User: The target is the lasso peptide biosynthesis B2 protein from Actinomycetes, possibly just one domain of it.

Target sequence: MPEPGATDRSRGESFLARLSVGVAFILCLLPPRLLRSTMRVVVSGGKRPTPERAERYRTLVVSVSTLCAGEGCLPRSVASATLARLHGHGLTWCTGIREQPFLAHAWVEVDRTPVGEVTSLEGLRVMLRAAPRYDAAVGELRS

Starting nanobody, numbered sequentially rather than by an antibody scheme: EVQLVESGGGLVQAGGSLRLSCVASGIFITLLGIAWYRQPPGNERDWVATIFLDAIFYADSVKGRFTVSRDNAKNTLYLQMNSLEPEDTATYYCWDQFLDIWGQGTLVTVSS

Co-folded model of the target and the binder:
């Protein structure tokens, strides 16, 4: 469920969100292999955000782009991860598919929990995943 | 403005083949999330096939008979339809999921 239509955002938040959406559309012009490699770089060095901050990044992206608010899941997910990274945070970037009923989707996560996805992603098989270094398995090296 | 235009439909006998084209025009056309749907006469639109990123998926009813391909240089998605059956008669549409736009459709009629 989207938040109420009015998102209270500063001029700085609005600028960075619009920049992130612009960057996302450019990145979505890349071949999928390059998009995946780029997203691994984008997310890898970011720190863990709070769930509330992660939700904020997605909400900002949705608030400045009607496409990202609607069916534009790929640019929305890329923009959300980009915006988070501009704030020093890393979101896990995921894409996946479910065959019955058919669904192809892209989203972001914190601690393996989808951000802002109120509809069930049950049955989705992950196709691509780019995770920050902090999201390694418990006890994994952080570098 | 972004537009999708399907072409290649027509009348074909059962067992025949057709190749449909979906040409995209406009800024920021990626073809990373494009699907073919079809609407049989008097029925709902049914999913046929999807390209999502580099992966291609097909409805069970068309697997092995239909093939999707993409030509990014021409901003064109193709649907090669082989071994056509009368049940494949429908208006075929392409849909860009990321832009949420539909083409006008192209009619395919398969006669027995």

Advisor: All structures and effects on binding here are computed, not measured in an experiment.

User: Compared with the starting design, does Gln97Arg in CDR3 improve binding?

Advisor: No, predicted binding declines. The binder's Gln97 hydrogen-bonds to the backbone of target Ala104. Arginine keeps that bond and adds a salt bridge and a backbone hydrogen bond with target Glu71. Contacts shift elsewhere, though, with binder Phe57 leaving target Phe102 and binder Leu53 leaving target Thr95. The longer side chain may disturb the fit, so the starting design remains the running best.

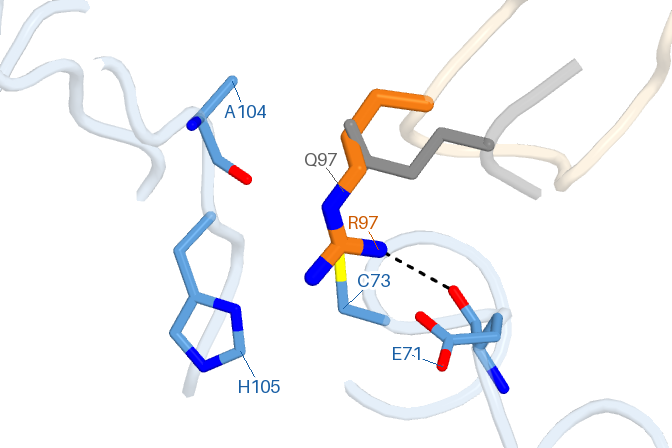
Gln97Arg near target Glu71 and Ala104, with the old side chain gray, the new one orange and target residues blue. Dashes in these pictures mark polar contacts in a single prediction; the text goes by what most predictions agree on, which may be fewer bonds.

User: Does Leu99His, also in CDR3, compromise recognition of the target?

Advisor: No, predicted recognition improves, and the swap is carried forward. Both side chains only graze target Leu67, so the local contacts don't explain the gain. Elsewhere, binder Leu53 loses touch with target Pro32 and Leu128, while binder Asp54 forms a salt bridge with target Arg36, which may contribute.

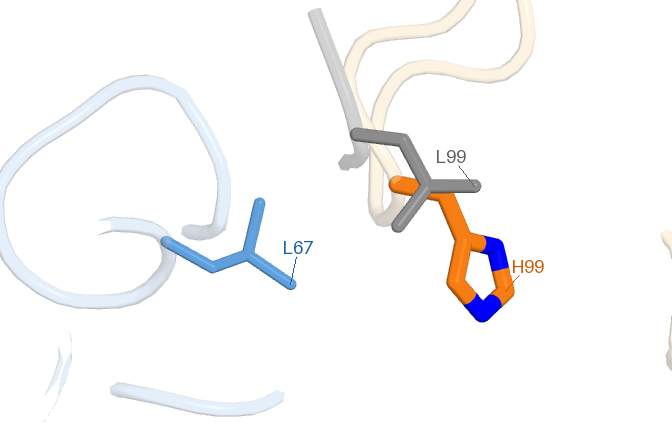
Leu99His beside target Leu67.

User: If we introduce Phe98Val next door, should we expect the binder to improve?

Advisor: Yes, improvement is expected, and this becomes the running best. Phenylalanine rests against target Leu74 and Pro75, whereas valine only brushes those residues and target Cys28, Leu67 and Gly72. Since lighter contact does better, the aromatic ring may be too bulky for this largely nonpolar spot.

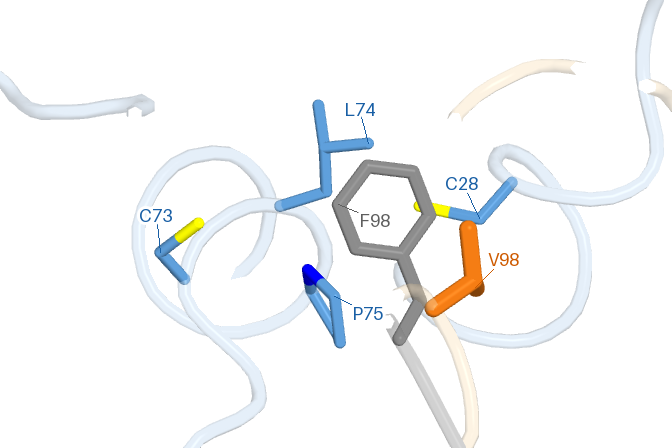
Phe98Val among target Cys28, Leu74 and Pro75.

User: With His99 and Val98 in the binder, does Gln97Arg tighten or loosen the modelled complex?

Advisor: It loosens the modelled complex greatly and is dropped. Glutamine still bonds to the backbone of target Ala104, but the arginine version has no reliable placement on the target, so its contacts cannot be read.

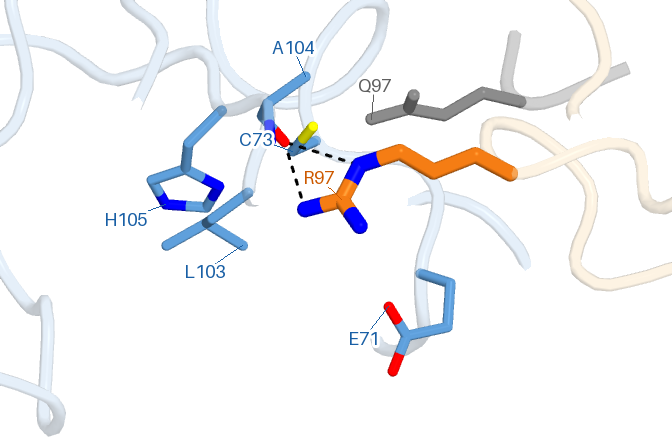
Gln97Arg with target Glu71, Cys73 and Ala104.

User: Can Thr30Asp in CDR1 be regarded as beneficial for engaging the target?

Advisor: No, it is predicted to be highly detrimental, so threonine stays. The binder's Thr30 hydrogen-bonds to the backbone of target Cys28 and leans on target Leu29. With aspartate, the binding arrangement is uncertain. A plausible reason is that a carboxylate can neither donate a hydrogen bond as threonine's hydroxyl does nor sit comfortably against leucine.

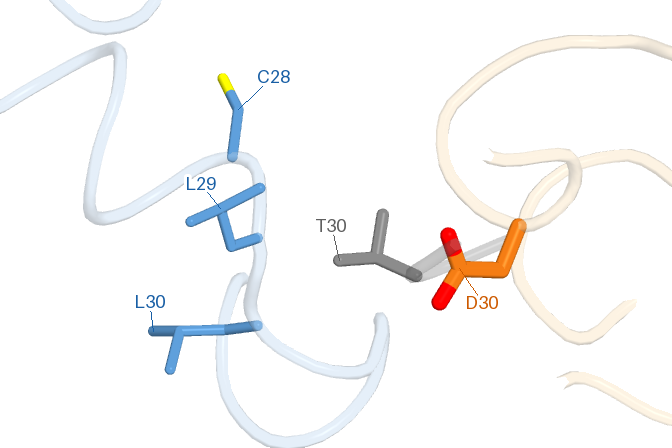
Thr30Asp near target Cys28, Leu29 and Leu30.

User: Against the running best, does Thr50Leu in CDR2 improve binding?

Advisor: No, predicted binding falls sharply, and the swap is discarded. The binder's Thr50 lies against target Phe102. Leucine might seem a natural partner for that ring, yet no trustworthy complex emerges. There may be too little room for it, or threonine's hydroxyl may matter.

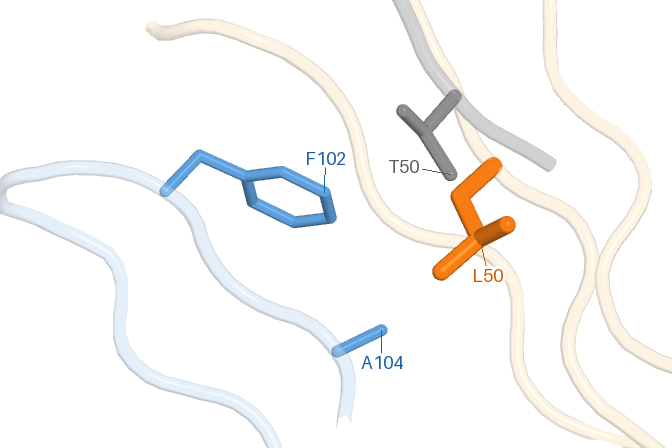
Thr50Leu beside target Phe102 and Ala104.

User: Does Ile29Ala in CDR1 compromise recognition?

Advisor: No, recognition improves in the prediction, and alanine joins the running best. The binder's Ile29 has no consistent contact with the target, and alanine just skims target Leu29. Meanwhile, binder His99 comes to rest on target Phe25. The benefit is probably indirect, perhaps because removing bulk lets the loops settle differently.

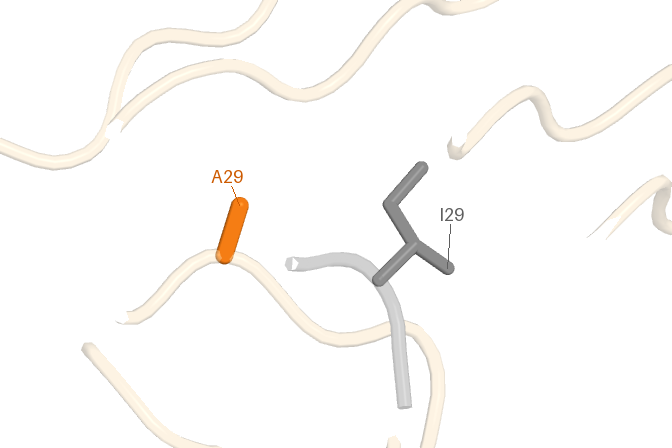
Ile29Ala, with the old binder laid onto the new pose and no target residue close enough to be drawn.

User: If we introduce Gln97Arg now that the binder carries Ala29, should we expect improvement?

Advisor: No, expect a steep decline, so glutamine stays. Arginine preserves the bond to the backbone of target Ala104, forms a salt bridge with target Glu71 and presses on target Cys73. These attractive contacts don't explain the loss. Still, arginine fares worse in all three backgrounds, suggesting that its length or charge is a poor match here.

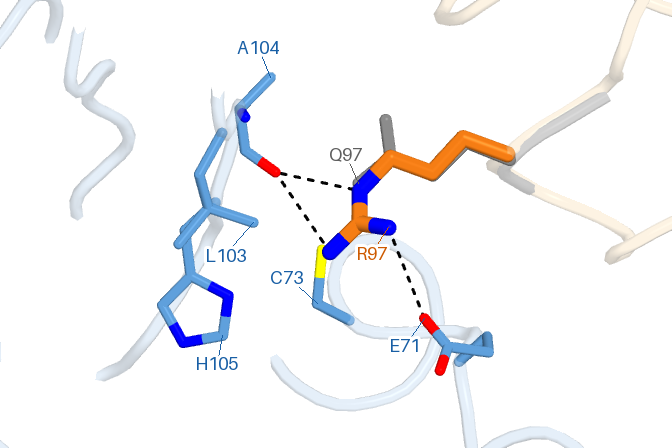
Gln97Arg among target Glu71, Cys73 and Ala104.

User: In the computational model, does Val98Ile tighten or loosen the complex?

Advisor: It loosens the modelled complex, and valine is retained. In the running best, valine sits against target Pro75, while isoleucine reaches target Leu74 as well. Phenylalanine also touches both and also trails valine, which suggests that this site prefers a compact side chain to extra contact.

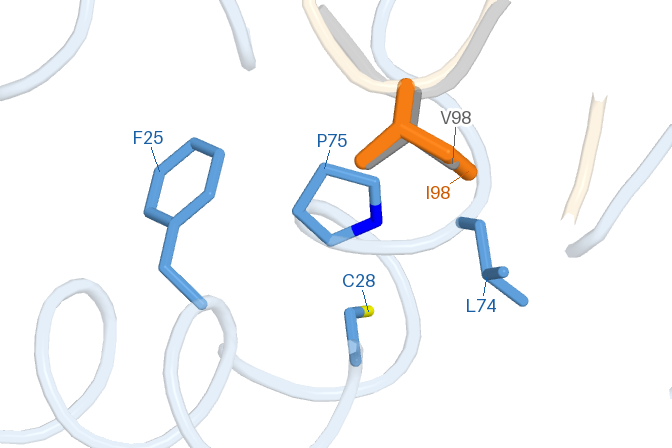
Val98Ile near target Leu74 and Pro75.

User: Can Thr50Phe be regarded as beneficial?

Advisor: No, the prediction is strongly detrimental, and it is not kept. Phenylalanine maintains threonine's contact with target Phe102 and adds target Ala104, while binder Leu53 regains target Pro32 and Leu128. The added contacts don't account for the decline. Leucine and phenylalanine are both larger than threonine and both lack its hydroxyl, so either difference could be responsible.

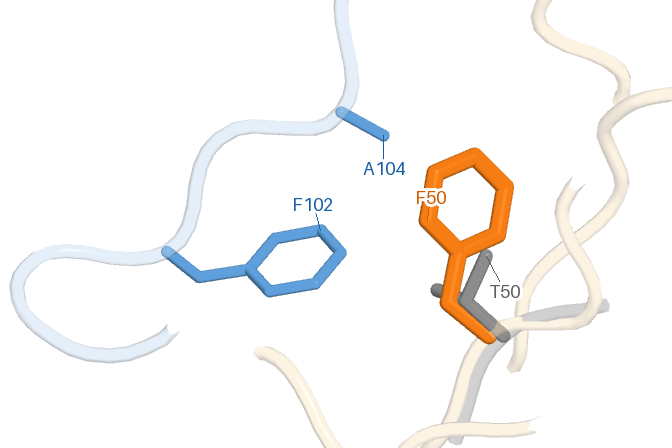
Thr50Phe beside target Phe102 and Ala104.

User: Does Phe28Glu in CDR1 improve binding over the running best?

Advisor: No, computed binding weakens, so phenylalanine remains. The binder's Phe28 lies across Phe25 and Leu29 on a target helix, whereas glutamate keeps only a faint contact with that leucine. This hydrophobic patch likely favors a nonpolar ring over a charged group that prefers water.

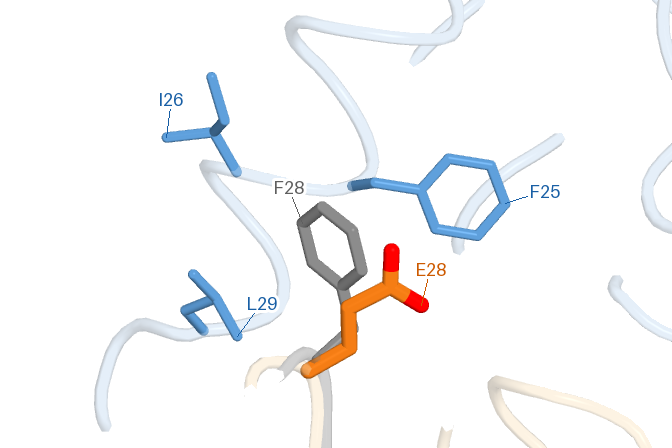
Phe28Glu near target Phe25, Ile26 and Leu29.

User: Does Leu32Val in CDR1 compromise recognition?

Advisor: No, predicted recognition is essentially unaffected, and the running best keeps leucine. The binder's Leu32 touches target Cys28 and Pro32, and valine retains just the proline. Elsewhere, binder Leu53 picks up target Pro32 and binder Val98 picks up target Phe25, possibly offsetting the shorter reach.

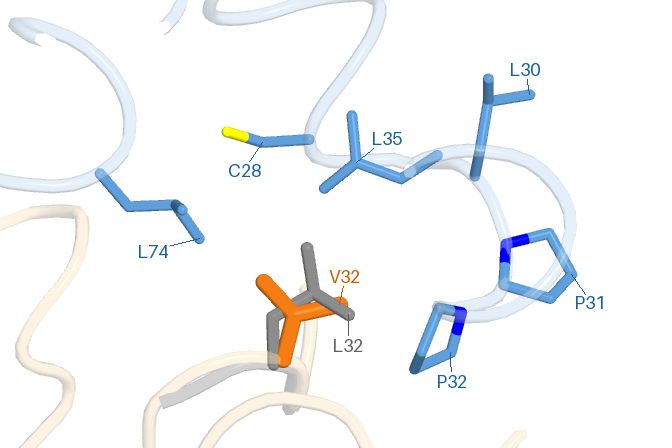
Leu32Val near target Cys28 and Pro32.

User: If we introduce Leu53Ile in CDR2, should we expect improvement?

Advisor: No, expect no meaningful change, so leucine stays. It rests on target Thr95. Isoleucine adds target Pro32 and Leu128, and binder Leu32 reaches target Leu35. The two side chains share their size and nonpolar character, and the site appears to accept either branching pattern.

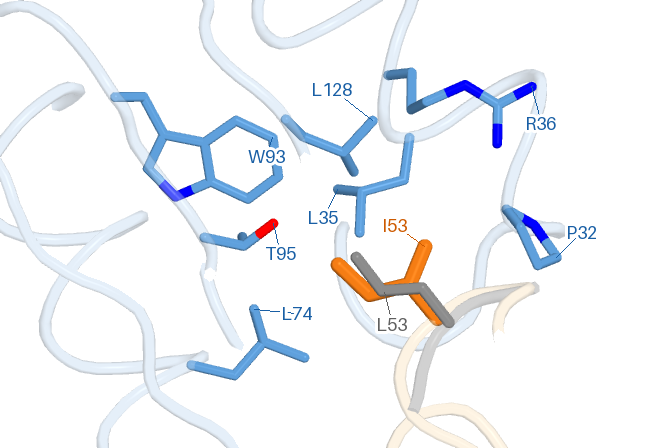
Leu53Ile among target Pro32, Thr95 and Leu128.

User: Does Phe52Val in CDR2 tighten or loosen the modelled complex?

Advisor: It loosens the modelled complex considerably and is set aside. The binder's Phe52 spans target Leu74, Thr95, Ala104, His105 and Met127, while valine reaches only Ala104 and Met127. Binder Leu53 gains target Pro32, but the salt bridge between binder Asp54 and target Arg36 disappears. Valine probably leaves empty space against the target's strands that the ring fills.

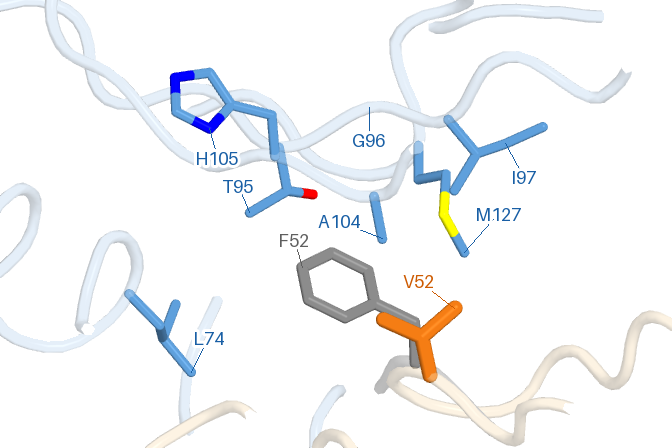
Phe52Val among target Leu74, Thr95, Ala104, His105 and Met127.

User: Can Ala29Gly be regarded as beneficial?

Advisor: No, it is predicted to be inconsequential, and alanine is kept. Either residue only grazes target Leu29. With glycine, binder Thr30 trades its bond to target Cys28 for a backbone-to-backbone bond with target Leu29 and contact with target Pro31. Binder Phe28 loses target Leu29, while binder Leu53 gains target Pro32. These shifts seem to balance, and either small residue appears to suit the loop.

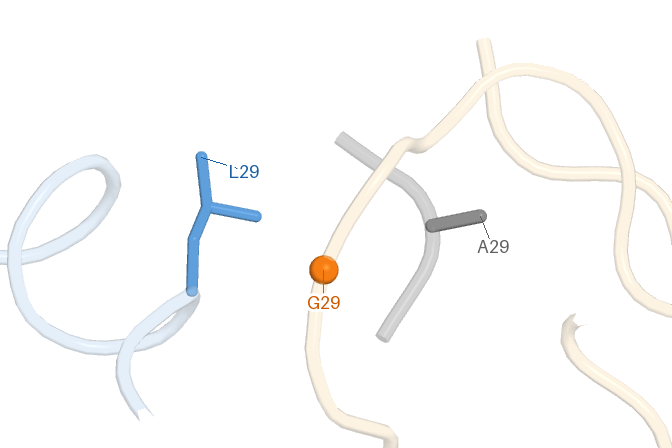
Ala29Gly beside target Leu29, with the old binder laid onto the new pose.

User: Which design is best overall?

Advisor: The one from step 7, carrying Ile29Ala, Phe98Val and Leu99His. It is predicted to bind far better than the start, with a confidently modelled interface.

Final sequence: EVQLVESGGGLVQAGGSLRLSCVASGIFATLLGIAWYRQPPGNERDWVATIFLDAIFYADSVKGRFTVSRDNAKNTLYLQMNSLEPEDTATYYCWDQVHDIWGQGTLVTVSS

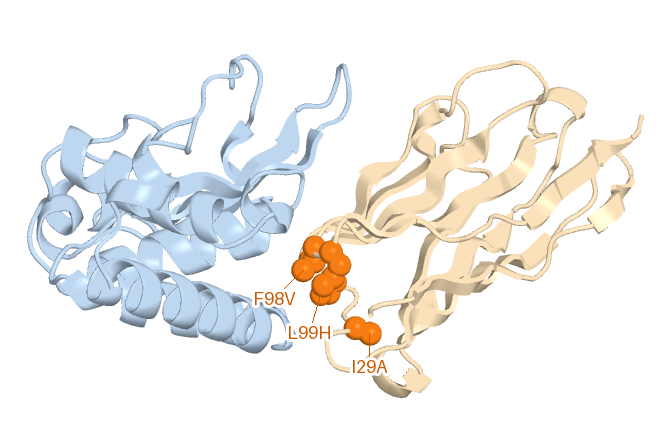
The whole final complex, with the target pale blue, the binder pale orange and the side chains that differ from the start as orange spheres.

User: What does this target want from a binder?

Advisor: The predictions favor large aromatic side chains at binder positions 52, against the target's strands, and 28, over target Phe25 and Leu29. They favor threonine at binder positions 30 and 50, and glutamine at 97, bonded to the backbone of target Ala104. Binder position 98 does best with compact valine beside target Pro75, position 29 with alanine or glycine, and position 99 with histidine rather than leucine. Positions 32 and 53 tolerate the similar aliphatic residues tried.

Binder Trp47 and Phe57 also cover target Phe102, binder Asp54 pairs with target Arg36, and binder Asp100 touches target Glu71, though no swap tests them.

On the binder, the predictions argue against acidic residues at 28 and 30, arginine at 97, extra bulk at 29, 50 and 98, and shrinking 52. Added contacts, even a salt bridge, do not guarantee better predicted binding.